Nanobody design against a Nocardioides ANTAR domain-containing protein

Target sequence: MIDAQRPDQAAESDATPLAIAAMEIEHLQRGMQARTVIGQAQGILMERLGMSAAQAIDYLRRVSSHSNRKLVDIARHIAETRELPTAE

Starting nanobody: QVQLQESGGGLVQPGGSLRLSCAASGSDGVIVAMGWYRQAPGKQREQVATINLKGITDYADSVKGRFTISRDNAKNTVYLQMNSLKPEDTAVYYCNAVTLELDLVLSNSWGQGTQVTVSS

This is the structural model for those sequences.
Amino acid sequence: MIDAQRPDQAAESDATPLAIAAMEIEHLQRGMQARTVIGQAQGILMERLGMSAAQAIDYLRRVSSHSNRKLVDIARHIAETRELPTAE
Amino acid sequence: QVQLQESGGGLVQPGGSLRLSCAASGSDGVIVAMGWYRQAPGKQREQVATINLKGITDYADSVKGRFTISRDNAKNTVYLQMNSLKPEDTAVYYCNAVTLELDLVLSNSWGQGTQVTVSS
């Protein structure tokens, strides 16, 4: 049920307990989705390149810091392509 | 960026042994594999042995059973123990490192090479 709320139409004074709960659920769902895709990217690095789980997440965080991009976006790219670049 | 420093080459009699070492430094990325390649005069560079982060090794058929590659994970150092050396093993041996850089690109780095000569 995705039409129980219209966030772009809600005024702040009109927020209800249901609207607040819906926003909290959406934040949790986004967090769970981010953790899932980061895990997928981590798994690809582990399987393809032999990194440990700790090495893979550390690498992804360093890529994020280096490129000033969100960790989840880097992870999504890796997970969606399911490819790692080849040396050129 | 990755700098490779090789050591351990030299002159040895047939049937002898040598141990090569290669230390990697200066990496901003993750060194995901290291290995040894060799080049004899007039021949192309060929793989001798490689090892990845999991410790999975791959050897050229010509060296299986005689050469052993190993890696010190803490030092980013790779070793090649070469036993039962033959004149056919005479070559310049090059260390290689494959690095996953911080822009998601794999790169190769090579050492300057160390001479191994197997001769009476």

The site on this ANTAR domain-containing protein combines helices with loops at Gly50–Met51 and Leu84–Ala87. At the start, the nanobody's CDR1 and CDR2 sit around target residues Leu49 to Met51, while its CDR3 gathers around target Tyr59 and reaches Pro85. Numbering is sequential along each chain, not by an antibody scheme. All structures and binding effects described here are computed, and none is an experimental measurement.

The first design carries Leu100Lys in CDR3, and predicted binding is sharply reduced. The leucine rests against target Leu49 and Tyr59, whereas the lysine variant cannot be placed reliably. Burying a charge in this hydrophobic patch is the likely cost.

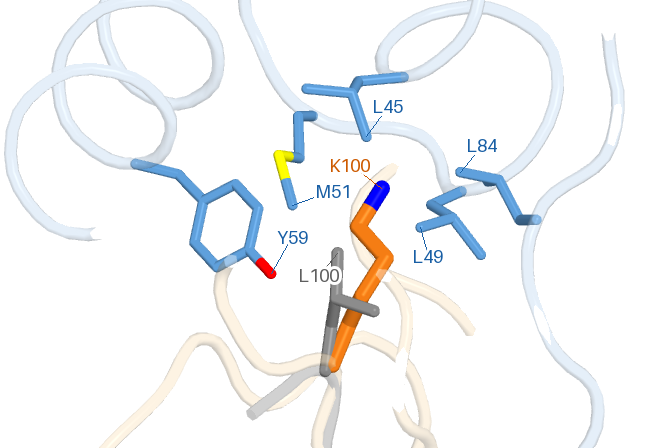
Leu100Lys laid onto the parent's pose, with the old side chain gray, the new one orange and target residues, including Leu49 and Tyr59, blue. Here and below, any dashes link polar atoms that lie close in one sampled model; only those that persist from model to model count as bonds in the text.

Leu53Tyr, in CDR2, reduces predicted binding. Leucine lies against target Gly50 and Met51, and with tyrosine no dependable pose emerges. The ring may be too bulky to sit so close to the loop's backbone.

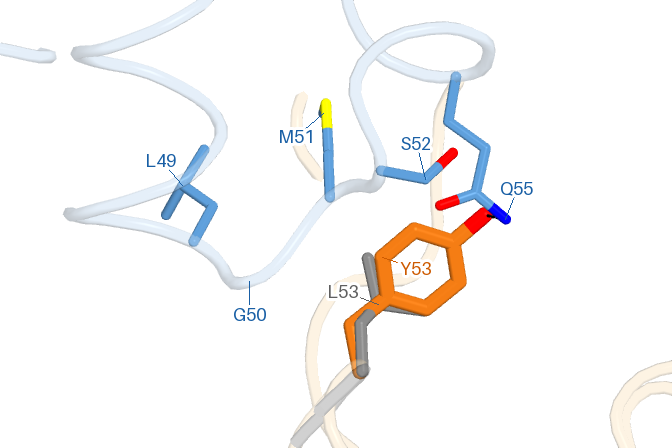
Leu53Tyr beside target Leu49, Gly50 and Met51.

Pairing Val32Thr in CDR1 with Leu106Ile in CDR3 leaves predicted binding essentially unchanged. Threonine touches target Leu49 as valine does, while isoleucine keeps target Pro85 and trades Thr86 for Ala87. Both roughly preserve side-chain size, and neither is carried forward.

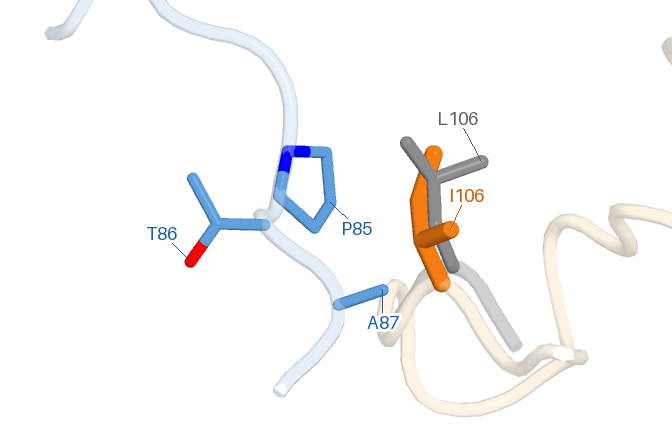
Leu106Ile with target Pro85, Thr86 and Ala87.

With Leu102Tyr in CDR3, predicted binding is reduced. Either side chain meets target Tyr59, Arg62 and His66. Elsewhere, binder Leu104 gains target Val63, but binder Asp28 loses its backbone hydrogen bond to target Arg62, suggesting that the larger ring shifts the nanobody.

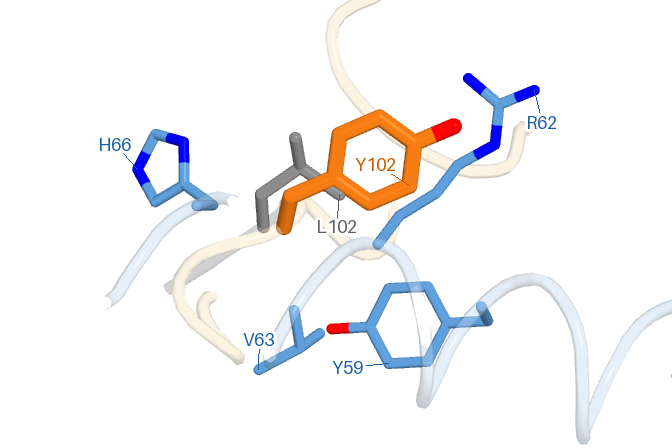
Leu102Tyr among target Tyr59, Arg62, Val63 and His66.

Leu102Ser together with Leu104Tyr reduces predicted binding. Both CDR3 leucines lean on target Tyr59, and their replacement leaves the binding mode uncertain. Lost hydrophobic surface at 102, added bulk at 104, or both could be responsible.

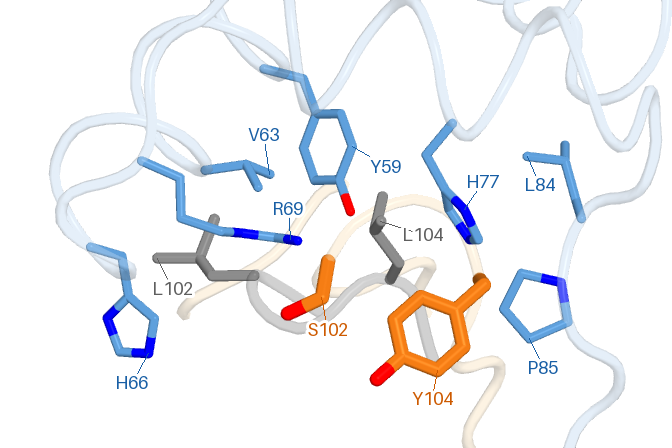
Leu102Ser and Leu104Tyr laid onto the parent's pose, near target Tyr59, Val63 and His66.

Glu101Leu, in CDR3, improves predicted binding, and this design replaces the starting nanobody as the parent sequence. Both residues make a backbone hydrogen bond to target Tyr59, so their direct contacts do not explain the gain. Removing a charge beside a hydrophobic interface may help, or the loop may settle differently.

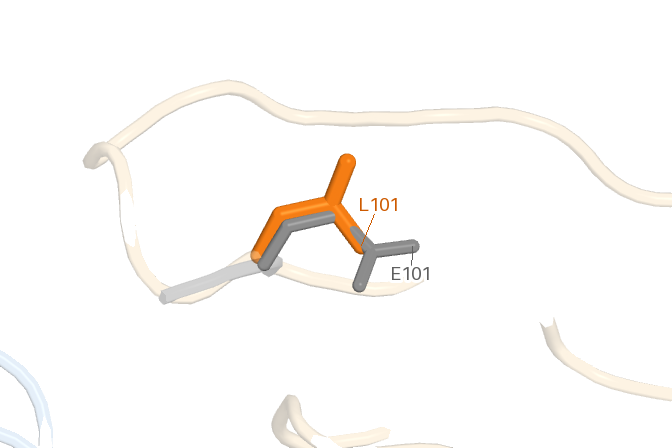
Glu101Leu, with no target residue near enough to be drawn.

On the new parent, Val32Tyr greatly reduces predicted binding. Valine contacts target Leu49, while the tyrosine variant finds no convincing placement, perhaps because this arrangement of the loops leaves little room for a ring.

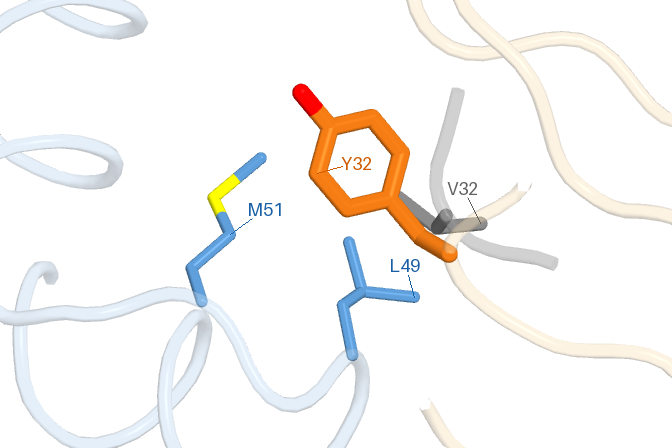
Val32Tyr next to target Leu49 and Met51.

The next design combines Leu53Met with Leu104Phe, and predicted binding is reduced. Methionine adds target Leu49 to its contacts. Phenylalanine keeps target Tyr59, Val63 and Ile78 and adds Leu84, but loses the backbone hydrogen bond to Tyr59 that leucine makes in this parent. Binder Leu100 also exchanges target Leu49 for Pro85. Touching more of the target need not mean fitting it better.

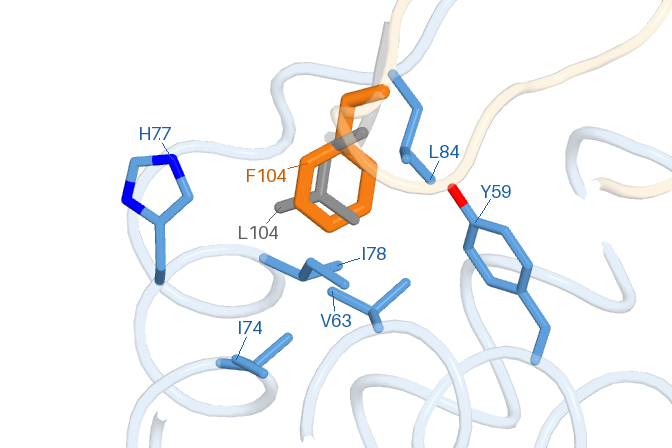
Leu104Phe among target Tyr59, Val63, Ile78 and Leu84.

Leu102Ile reduces predicted binding. Isoleucine retains target Arg62 and His66 but contacts Val63 instead of Tyr59. Because the two side chains are isomers, the result points to shape as well as hydrophobicity mattering here.

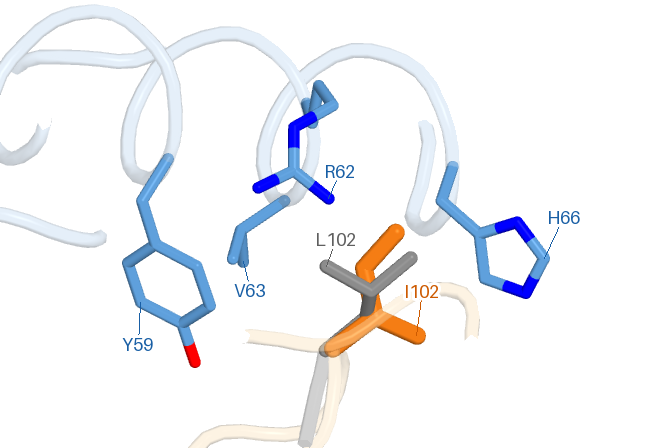
Leu102Ile with target Tyr59, Arg62, Val63 and His66.

After Leu106Phe, predicted binding is about the same, and the parent sequence stays. In this parent, leucine touches target Leu84 and forms backbone-to-backbone hydrogen bonds with Pro85 and Ala87. Phenylalanine spreads along that loop and reaches target Leu49, but those bonds disappear, as does binder Leu100's contact with Leu49. The gains and losses appear to cancel.

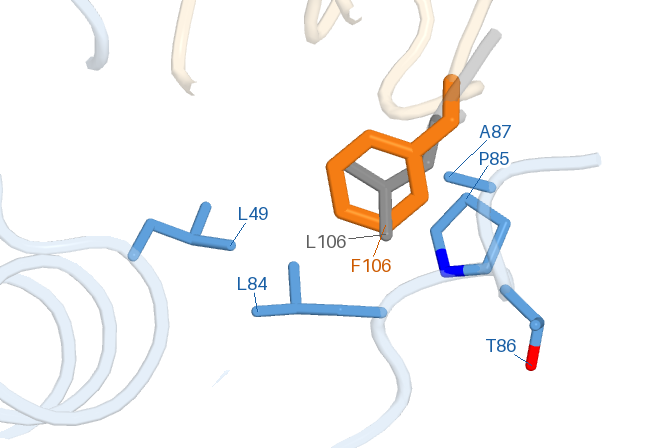
Leu106Phe beside target Leu49 and Leu84 to Ala87.

With Leu100Ile, predicted binding is improved, and the mutation joins the parent sequence. Isoleucine holds target Leu49 and Tyr59 and gives up Leu84, so added contact is not the explanation. Its branch near the backbone may fit the patch better or steady CDR3.

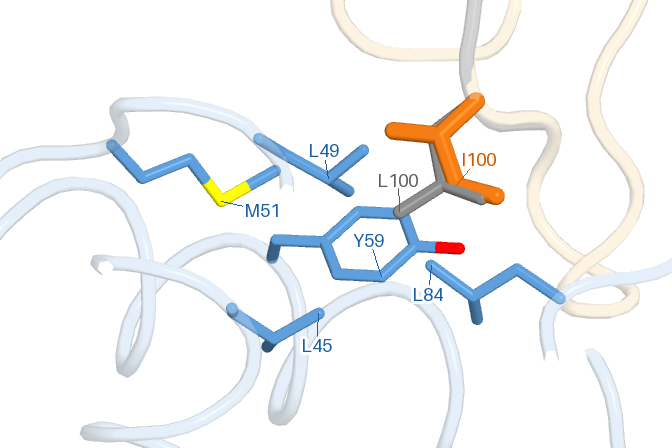
Leu100Ile among target Leu49, Met51, Tyr59 and Leu84.

Combining Leu104Ser and Val105Lys reduces predicted binding severely. In the parent, Leu104 nestles against target Tyr59, Val63 and Ile78, and Val105 lies along target Pro85 to Ala87. The variant has no reliable pose, plausibly because polar side chains replace both hydrophobic ones.

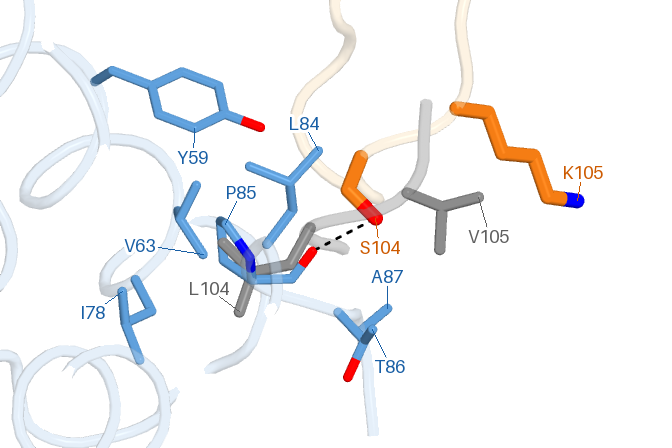
Leu104Ser and Val105Lys near target Tyr59, Val63, Ile78 and Pro85.

Val32Tyr is tried on the parent that now contains Ile100, and predicted binding is again greatly reduced. Valine's contact with target Leu49 gives way to an uncertain placement, so the change at 100 does not seem to make room for tyrosine.

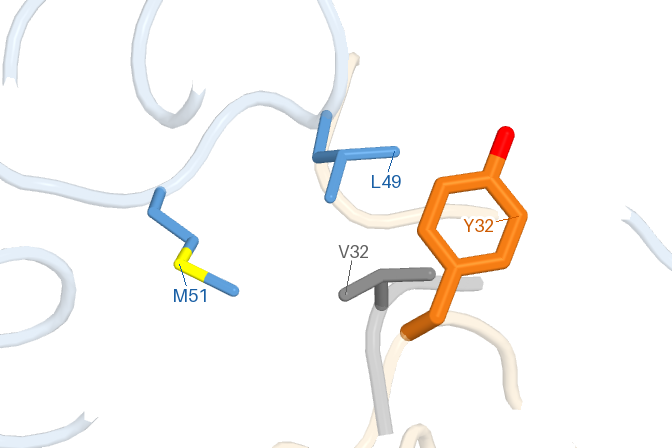
Val32Tyr with target Leu49 and Met51.

A design with Leu104Ala and Val105Thr shows strongly reduced predicted binding. No trustworthy complex forms to replace the parent's contacts with the target's helices and Pro85 loop. Alanine is probably too short to span target Tyr59, Val63 and Ile78, although the added hydroxyl at 105 may contribute.

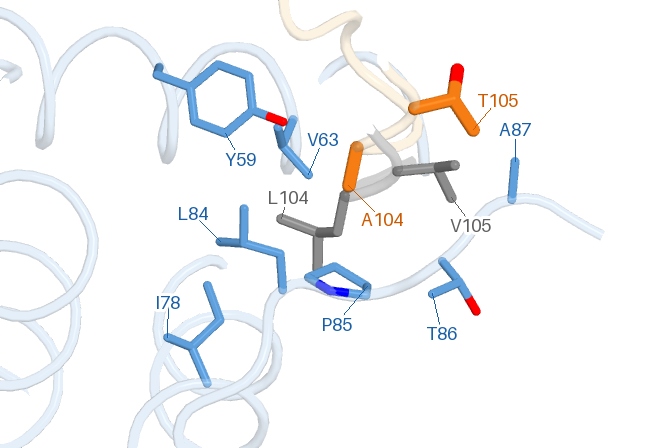
Leu104Ala and Val105Thr near target Tyr59, Val63, Ile78 and Pro85.

Val32Tyr combined with Leu106Lys improves predicted binding, and both enter the parent sequence. Tyrosine takes over valine's contact with target Leu49. Lysine touches target Pro85, without leucine's Leu84 contact or backbone hydrogen bonds, and binder Val105 leaves that loop. Since Val32Tyr alone fares badly on the same parent, Lys106 appears to make the ring acceptable, perhaps by letting CDR3 shift. Its effect without Tyr32 is untested.

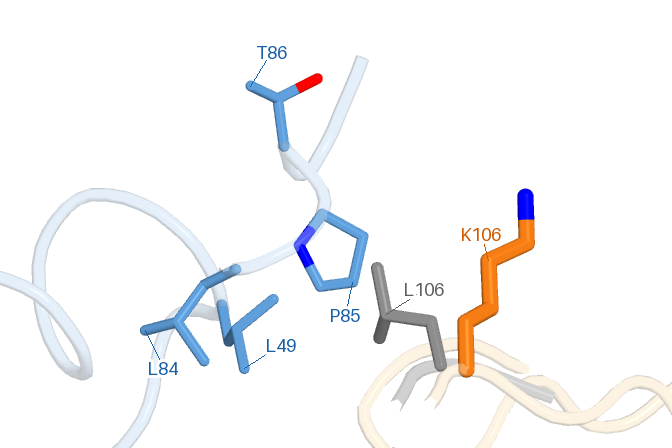
Leu106Lys beside target Leu49, Leu84, Pro85 and Thr86.

Thr57Ile in CDR2 arrives with Val98Arg, Asp103Thr and Val105Arg in CDR3; predicted binding is improved, and all are kept. None of the replaced residues has a stable contact with the target. Arg105 now lies against target Pro85 and Ala87, Thr103 grazes target His66, and Ile57 and Arg98 make no lasting contact. Binder Ile100 gains target Leu84, Leu104 gains target Ile74, and Lys106 moves from target Pro85 to Leu84. CDR3 may be seated more snugly, but no single mutation can be credited.

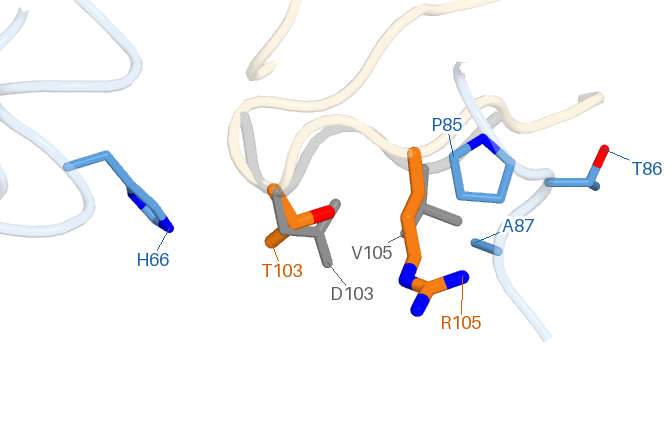
Val105Arg and Asp103Thr with target His66, Pro85, Thr86 and Ala87.

Ile100Phe reduces predicted binding by a wide margin. Phenylalanine meets the same target residues, Leu49, Tyr59 and Leu84, but its neighbours are disturbed. Binder Leu104 swaps target Ile78 for Pro85, while Arg105 loses its contact with Pro85 and Lys106 loses a backbone hydrogen bond to it. The ring seems to push the rest of CDR3 out of position.

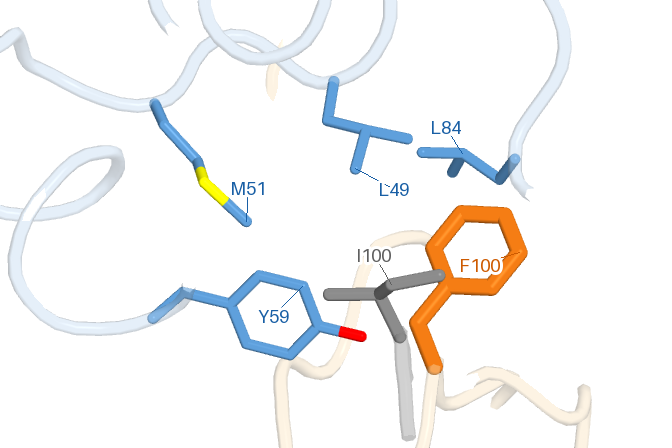
Ile100Phe among target Leu49, Met51, Tyr59 and Leu84.

The best design carries Val32Tyr, Thr57Ile, Val98Arg, Leu100Ile, Glu101Leu, Asp103Thr, Val105Arg and Leu106Lys. Its predicted binding is greatly improved over the start, and its interface is modelled with confidence.

Final sequence: QVQLQESGGGLVQPGGSLRLSCAASGSDGVIYAMGWYRQAPGKQREQVATINLKGIIDYADSVKGRFTISRDNAKNTVYLQMNSLKPEDTAVYYCNARTILLTLRKSNSWGQGTQVTVSS

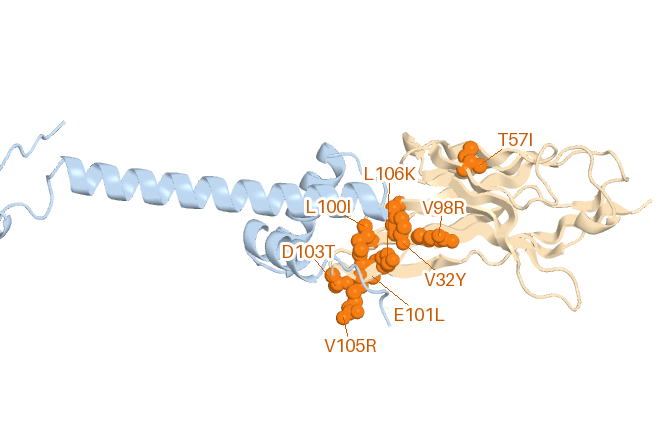
The whole final complex, with the target pale blue, the binder pale orange and side chains that differ from the start as orange spheres.

The predictions favor a binder that surrounds target Tyr59 with medium-sized aliphatic side chains: isoleucine at 100 toward Leu49, leucine at 102 toward Arg62 and His66, and leucine at 104 toward Val63, Ile74 and Ile78. At binder position 101, which bonds through the backbone, leucine is preferred to glutamate. Around this core, binder Asp28 hydrogen-bonds to target Arg62, and Val30, Leu53 and Lys54 cover the target's Gly50–Met51 loop. The target's Leu84–Ala87 loop accepts long basic side chains at binder positions 105 and 106, in the combinations tried, and pairs with the backbone of Lys106 in the final complex.

The predictions disfavor lysine or phenylalanine at 100, tyrosine at 53, and tyrosine at 32 unless Lys106 accompanies it. Every design that replaces Leu102 or Leu104 has reduced predicted binding, though 104 only ever changes alongside another position. Extra bulk is best avoided where it costs backbone hydrogen bonds around Tyr59 or displaces the aliphatic core.